# Side-chain replacements in a minibinder against a response regulator receiver domain

The target is a response regulator receiver domain protein from Nitrosopumilaceae.

Target sequence: MSKKFPIVLIIDDAQKFREFCEFVIKRTTKWIRVYVAKDGLEGLKMYEQYEPDLILLDLNMPKVDGFDVLKYIIKKDKNTKIIVTTSYDDSQENINRVIKLGAISFLAKPMNHIILMKTVSDALYNGKTTGLNNVKSTVSNLH

Starting binder sequence: MTDVEQLAAIMVQIAKGQFPNISQDQLRKEIIKTLQKNFPDMKKEGSSPKAIKDTADFLKSIMN

The two are predicted to dock like this:
């Protein structure tokens, strides 16, 4: 593997959400590369080109069904880390379907920058954020 | 936890995930600089000498 830094691919038709993810990730760290795709076809092209370590995938895209994108990527590599981004109104049935198809979790929109970065960091580094679990323990140790 | 503390902890995880042997002193300096430069709420309230010191102390506590 010649890749130096992990790659995050955002596949979402909402321009403001793509801009938010790009802005927040790039301003939080210089050690994660981020690419954005406006639809499922562009997303699949970038998946093949960049071999991303994490994909944030919107289900509610026009033209190409987000479920079909998910199935395609998991069929090619079942270990690809895919987090499905959902709206508040997404059905529990659809959420259950994406987990059964191989998504590692879901992420509700809208979210703030901390939730985005915690989700990305935990997915890339196996949930070893010192923030949630270790920060409570660390704060207790300060006393 | 404050938003600044949560971001700082996330930045530590990312840096150590990429560079397990990174210099802790240098990492703390880079994190404080990044928070001050790139996060407007931190820039407005967190640029004071007290806020910088509080962030540095928090980082020392989680990095040993």
């Amino acid at each position: 593997m010649s890749k130096k830094f992990p790659i995050v691919l955002i596949i979402d038709d909402a321009q403001k959400f793509r801009e938010f993810c790009e802005f927040v990730i790039k301003r939080t760290t210089k050690w994660i590369r981020v690419y954005v795709a406006k639809d499922g076809l562009e997303g699949l092209k970038m998946y093949e080109q960049y071999e991303p370590d994490l994909i944030l995938l919107d289900l509610n895209m026009p033209k190409v069904d987000g479920f079909d994108v998910l199935k395609y990527i998991i069929k090619k590599d079942k270990n690809t880390k895919i987090i499905v981004t959902t709206s508040y109104d997404d059905s529990q049935e659809n959420i259950n379907r994406v987990i059964k198809l191989g998504a590692i979790s879901f992420l509700a929109k809208p979210m703030n920058h901390i939730i985005l970065m915690k989700t990305v960091s935990d997915a890339l580094y196996n949930g070893k954020t010192t923030g949630l679990n270790n920060v409570k323990s660390t704060v207790s140790n300060l006393h | 936890m404050t938003d600044v503390e949560q971001l700082a902890a996330i930045m530590v995880q990312i840096a150590k995930g990429q560079f397990p042997n990174i210099s802790q002193d240098q990492l703390r300096k880079e994190i404080i600089k990044t928070l001050q430069k790139n996060f407007p709420d931190m820039k407005k309230e967190g640029s004071s000498p007290k806020a910088i010191k509080d962030t540095a102390d928090f980082l020392k506590s989680i990095m040993n």

All structures and outcomes described here come from computed predictions of the interface, and none from measurement.

## Helices 2 and 3 and their neighbours

Trial 1 introduces L27→A and F58→S into the starting binder, which is the initial baseline, and computed binding goes down. Neither position contacts the target consistently, before or after, although binder E30 newly meets target W31. The contacts do not explain the decline; losing two large hydrophobic side chains may loosen the binder's own packing.

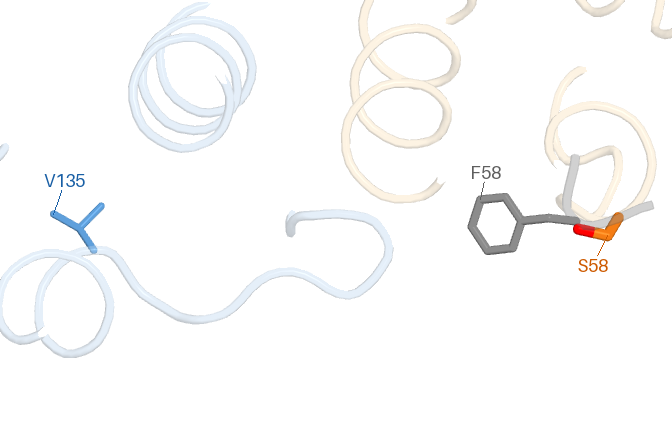
F58→S near target V135, with the old side chain in gray, the new one in orange and target residues in blue. The close-ups each come from a single predicted structure, whose polar contacts are dashed; some don't hold up in repeat predictions, and the text doesn't count them.

In trial 2, I10→L and N38→S make the modelled interaction stronger. Position 10, in helix 1, still rests against target M117 and K118. In helix 2, the shorter serine touches target R27 but lacks the asparagine's hydrogen bonds. The binder shifts, releasing its F39 from target R27 and T28 while its M1, E5 and A9 meet target K136, V139 and V135, respectively. This repositioning may account for the gain, and both replacements enter the baseline.

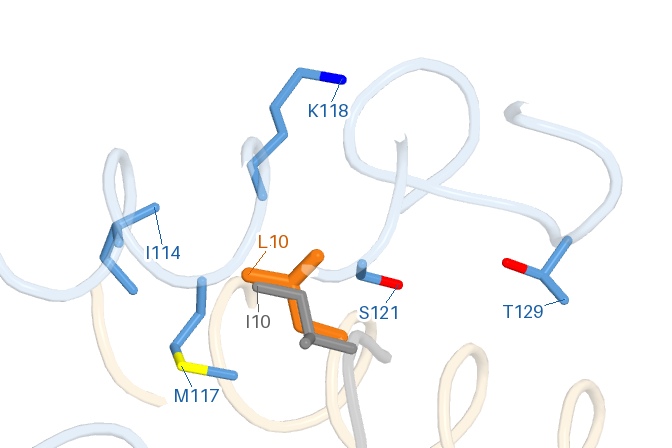
I10→L with target I114, M117, K118, S121 and T129.

Trial 3 combines D25→E with S38→N and is predicted to be strongly deleterious. Position 25 stays clear of the target, while binder N38 regains a hydrogen bond to the backbone of target R27. The binder moves again: its F39 returns to the interface, but helix 1 loses contacts with target H113, K136 and V139. A restored hydrogen bond thus need not improve the whole interface.

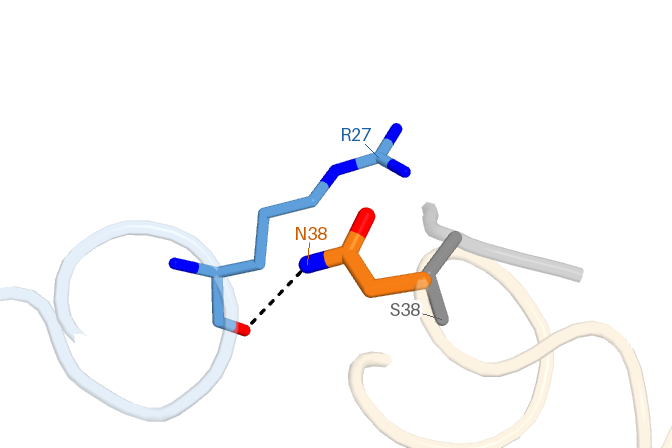
S38→N beside target R27.

With F19→I and F58→P in trial 4, computed binding falls sharply. In the baseline, the binder's loop residue F19 lies against target W31, and its F58 against target V139. The variant cannot be placed reliably on the target. Both aromatic rings are gone, and proline may distort helix 3, but these effects cannot be separated.

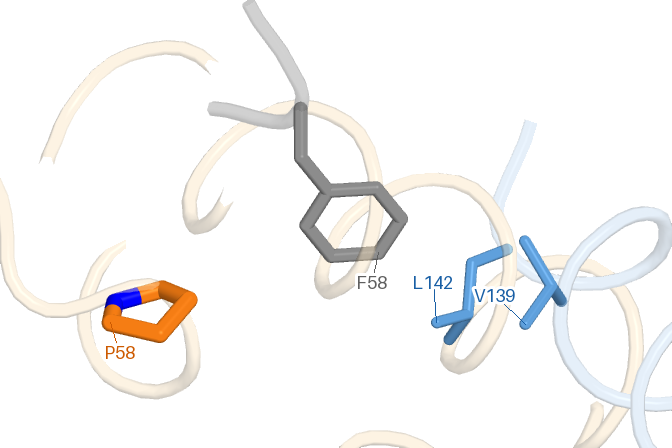
F58→P near target V139 and L142, with the variant superposed on the baseline pose.

## Helix 1 and the contact with target R27

Trial 5, L10→I with A15→L, is predicted to be beneficial. Position 10 keeps the same partners, target M117 and K118. Position 15 still meets target W31, and leucine plausibly covers more of the indole ring than alanine does. Binder Q18 and E30 leave that ring, and the latter loses a salt bridge to target K30. Both replacements are carried forward, with neither tested alone.

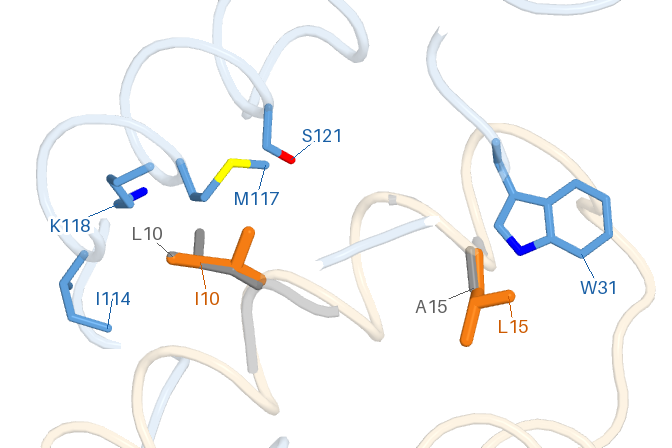
L10→I and A15→L with target W31, I114, M117, K118 and S121.

The modelled interaction becomes much weaker in trial 6, which pairs I31→V with S38→N. Beforehand, binder I31 contacts target L142 and binder S38 contacts target R27; afterwards, no dependable binding arrangement emerges. Valine may leave a gap beside the target's leucine, though its effect is not isolated.

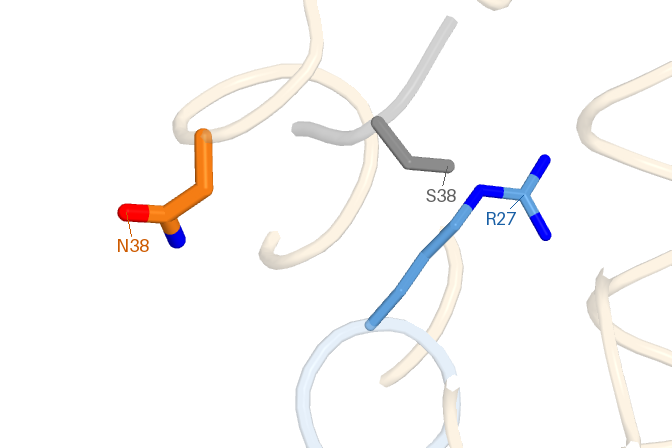
S38→N beside target R27, with the variant overlaid on the baseline pose.

Trial 7 makes three replacements, L7→I, S38→N and P40→K, and computed binding goes up. Where binder L7 touches target T28, I114 and M117, the β-branched isoleucine sits against target H113 and I114, and binder D3 also reaches H113. Binder N38 again hydrogen-bonds to the backbone of target R27. Position 40 has no persistent target contact in either form, so removing its proline may act through the shape of helix 2. All three join the baseline. Since N38 also appears in trials 3 and 6, its value seems to depend on the accompanying residues.

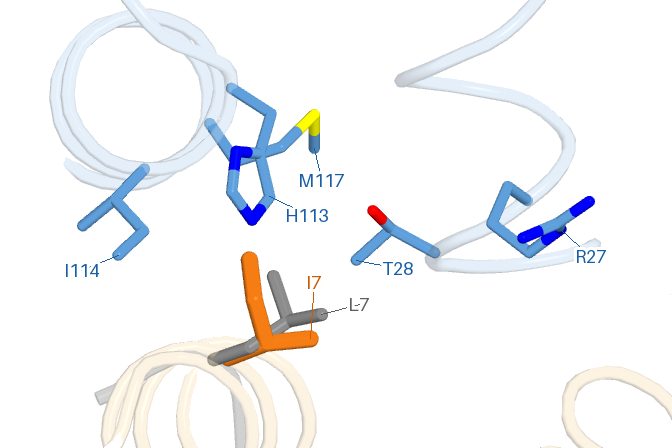
L7→I with target R27, T28, H113, I114 and M117.

## The surface around target W31 and Y125

In trial 8, I14→W and N38→Y are predicted to be highly deleterious. Baseline I14 nestles among target T29, I32, S121 and Y125, while binder N38 bonds to the backbone of target R27. With both enlarged to aromatics, the model finds no convincing placement. Crowding is a likely cause, especially in the enclosed site around position 14.

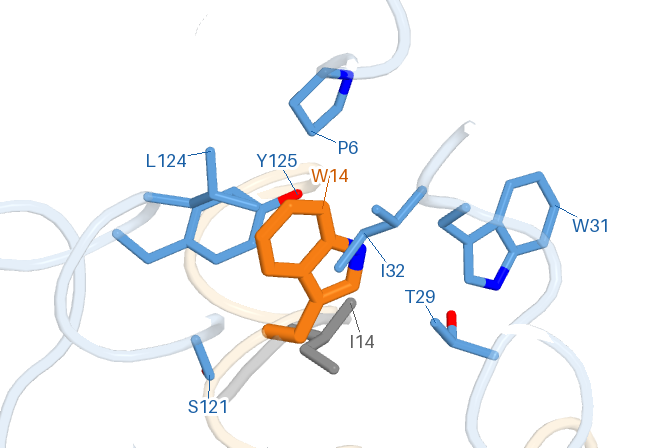
I14→W among target T29, W31, I32, S121 and Y125, with the variant superposed on the baseline pose.

D3→L and Q18→P, in trial 9, lower computed binding greatly. These positions lie at opposite ends of helix 1. Binder D3 touches target H113 and I114, and binder Q18 rests on target F5 while hydrogen-bonding to Y125 and the K4 backbone. The variant's position on the target is uncertain. Proline cannot supply those side-chain bonds and may disturb the helix end, although L3 could also contribute.

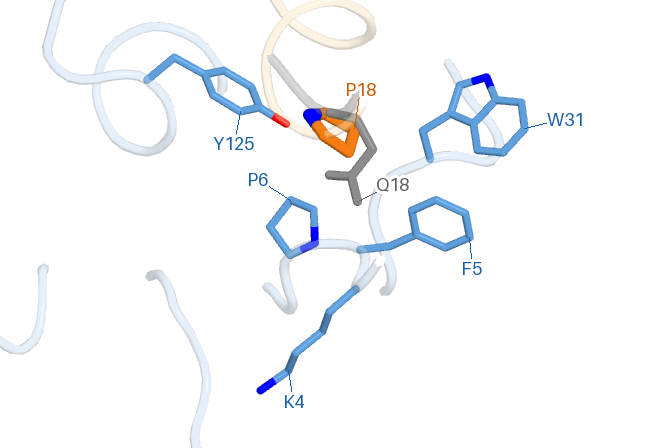
Q18→P near target K4, F5, P6, W31 and Y125.

Trial 10 brings together V12→S, L15→W and I31→L, and the modelled interaction gets weaker. The small, polar serine only grazes target T138 and L142, which valine contacts more fully. Binder W15 spreads over target K30 as well as W31, and binder L31 stays against target L142. Contacts with target F5, F23 and H113 are lost elsewhere. Extra reach at position 15 apparently does not offset these losses.

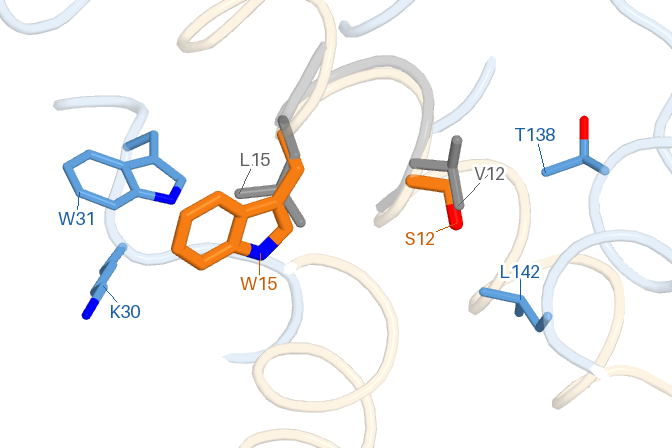
L15→W and V12→S with target K30, W31, T138 and L142.

For I7→Q and I14→L in trial 11, the predicted effect is deleterious. Glutamine retains target I114 but loses H113. Leucine keeps target T29, S121 and Y125 but no longer meets I32, and binder Q18 detaches from target K4 and F5. Leucine and isoleucine have the same volume, so any cost at position 14 probably reflects shape.

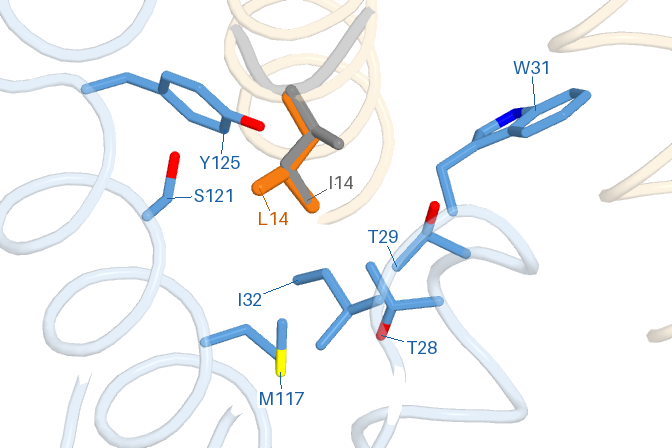
I14→L among target T29, W31, I32, S121 and Y125.

Trial 12 tests Q13→A, L27→Q and I62→M, which together are predicted to be neutral, and the baseline is retained. Alanine gives up the glutamine's hydrogen bonds to target S121 and D122 and touches target T129 instead. Position 27 remains marginal to the interface, while methionine keeps target L142 but loses H143. The bonds from binder Q13 seem dispensable here, perhaps because they barely repay the cost of displacing water, although another replacement could be compensating.

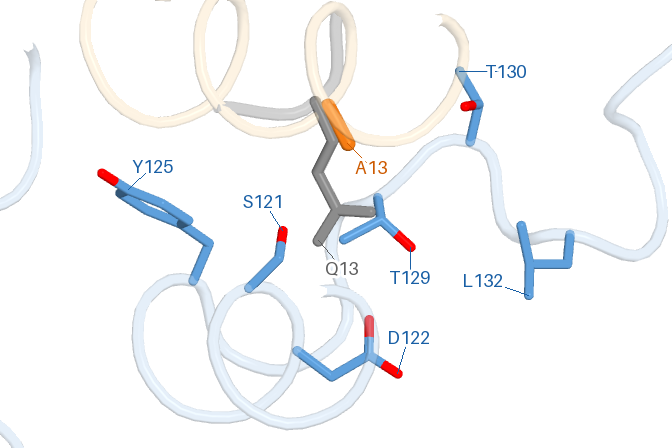
Q13→A near target S121, D122, Y125 and T129.

## The flanks near target F23 and L142

Computed binding drops steeply in trial 13, with E30→I and E45→F. In the baseline, binder E30 only brushes target K30 and W31, whereas binder E45 lies against target F23 and forms a salt bridge with target R27. No reliable complex is obtained for the variant. Removing two acidic groups beside basic target residues plausibly costs charge complementarity.

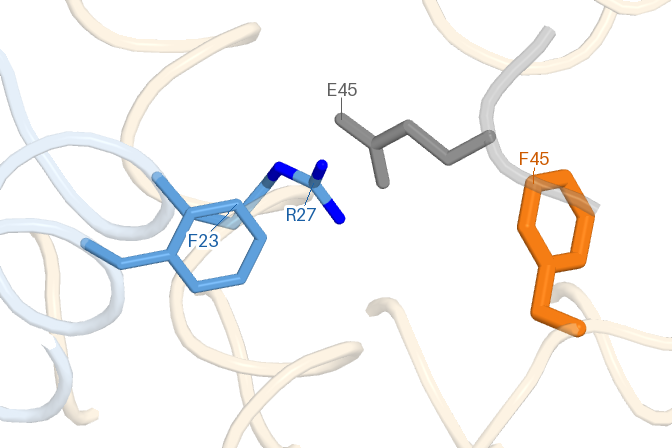
E45→F near target F23 and R27, with the variant overlaid on the baseline pose.

Trial 14, E30→Q with I62→W, gives a weaker modelled interaction. Position 30 stays at the margin but loses its charge. In helix 3, tryptophan adds target V139 to the isoleucine's partners, L142 and H143. Meanwhile, binder E5 loses V139, binder I31 loses L142, and binder Q24 loses its hydrogen bond to the backbone of target N141. The large ring may gain contact at its neighbours' expense.

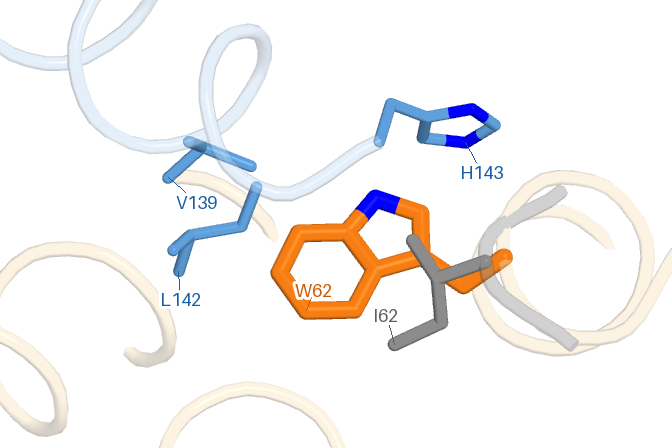
I62→W with target V139, L142 and H143.

## Helix 1 near target H113 and I114

In trial 15, I7→T, I10→L and K16→L reduce computed binding. The smaller, more polar threonine scarcely reaches target H113 and I114. Binder L10 adds target I114 and L132 to its partners, and position 16 remains off the interface. Binder D3 also loses target I114, and binder I14 loses target S121. Because L10 is part of the gain in trial 2, thinner packing at position 7 is a more plausible explanation, though unproven.

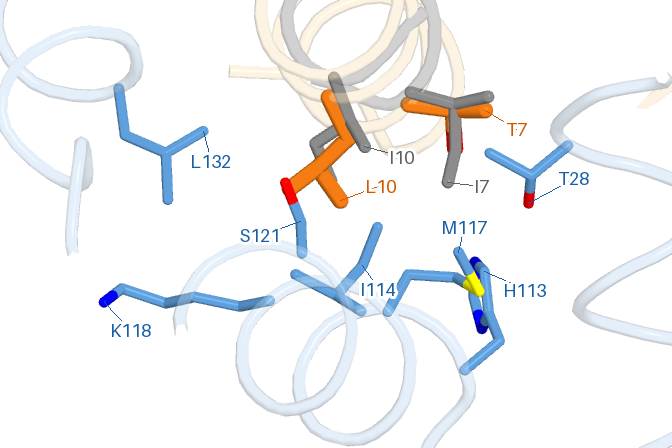
I10→L and I7→T with target H113, I114, M117, K118 and L132.

I7→F and Q13→W make the modelled interaction far weaker in trial 16. Phenylalanine keeps target H113 and I114 and adds T28, but binder D3 loses both of its partners. Tryptophan leaves target S121 and D122 for T129, L132, V135 and T138, hydrogen-bonding to T138. Despite these new contacts, the added bulk may keep helix 1 from seating properly.

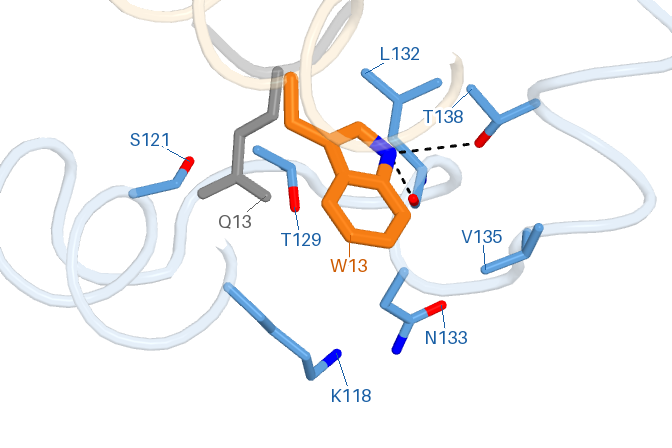
Q13→W with target S121, T129, L132, V135 and T138.

Trial 17 pairs E5→F with I7→Y, and the predicted effect is severely deleterious. Phenylalanine fails to keep the glutamate's contact with target V139. Tyrosine hydrogen-bonds to target T28 and retains H113 but loses I114. Binder M1 leaves target V135 and K136, and binder D3 leaves target H113. As in trial 16, an aromatic at position 7 accompanies lost contacts at the binder's N-terminus, suggesting a poor fit.

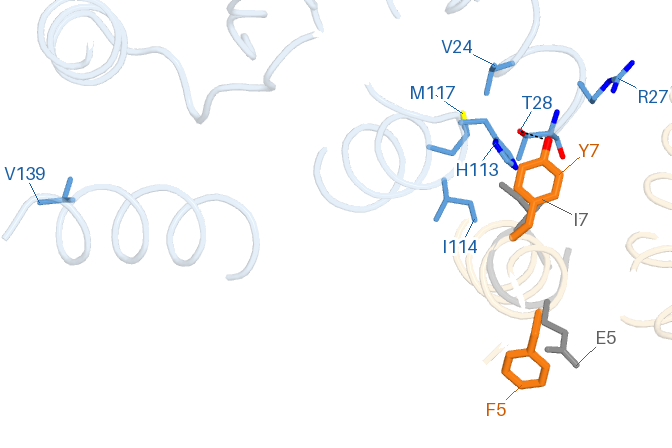
I7→Y and E5→F with target T28, H113, I114 and V139.

## What the target wants from a binder

The best design overall is that of trial 7. It differs from the start by L7→I, A15→L and P40→K, with positions 10 and 38 restored to their original residues. Its interface is modelled with confidence, and its predicted binding is much stronger than that of the starting binder.

Final binder sequence: MTDVEQIAAIMVQILKGQFPNISQDQLRKEIIKTLQKNFKDMKKEGSSPKAIKDTADFLKSIMN

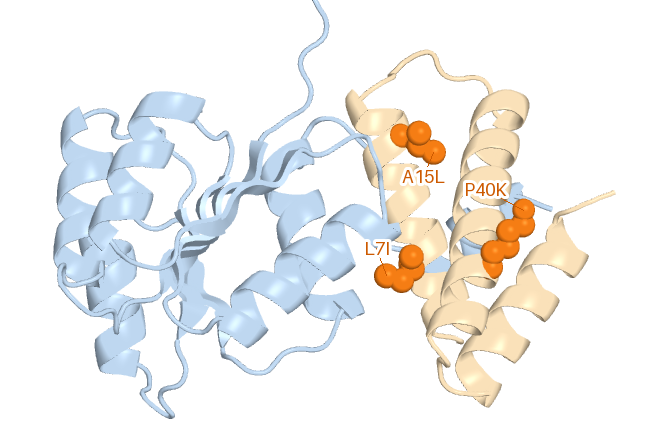
The whole final complex, with the target in pale blue, the binder in pale orange and side chains that differ from the start as orange spheres.

The predictions favor a helix 1 that carries the interface with medium-sized aliphatic side chains, although every trial changes several residues and individual preferences remain inferences. These include binder I7 against target H113 and I114, isoleucine or leucine at position 10 against target M117 and K118, and binder V12 against target T138 and L142. Binder I14 suits the hollow between target T29, I32, S121 and Y125, while binder L15 and F19 cover target W31. Binder I31, F58 and I62 supply further hydrophobic contact around target V139 and L142.

At the edges, the predictions favor keeping binder Q18 for hydrogen bonds to target K4 and Y125, and binder E45 for its salt bridge to target R27. Asparagine or serine can serve at position 38, depending on context, and position 13 appears to tolerate alanine. The predictions disfavor aromatics at positions 7, 13 and 14, tryptophan at 15 and 62, polar side chains at 7 and 12, proline at 18 and 58, and loss of the acidic groups at 30 and 45.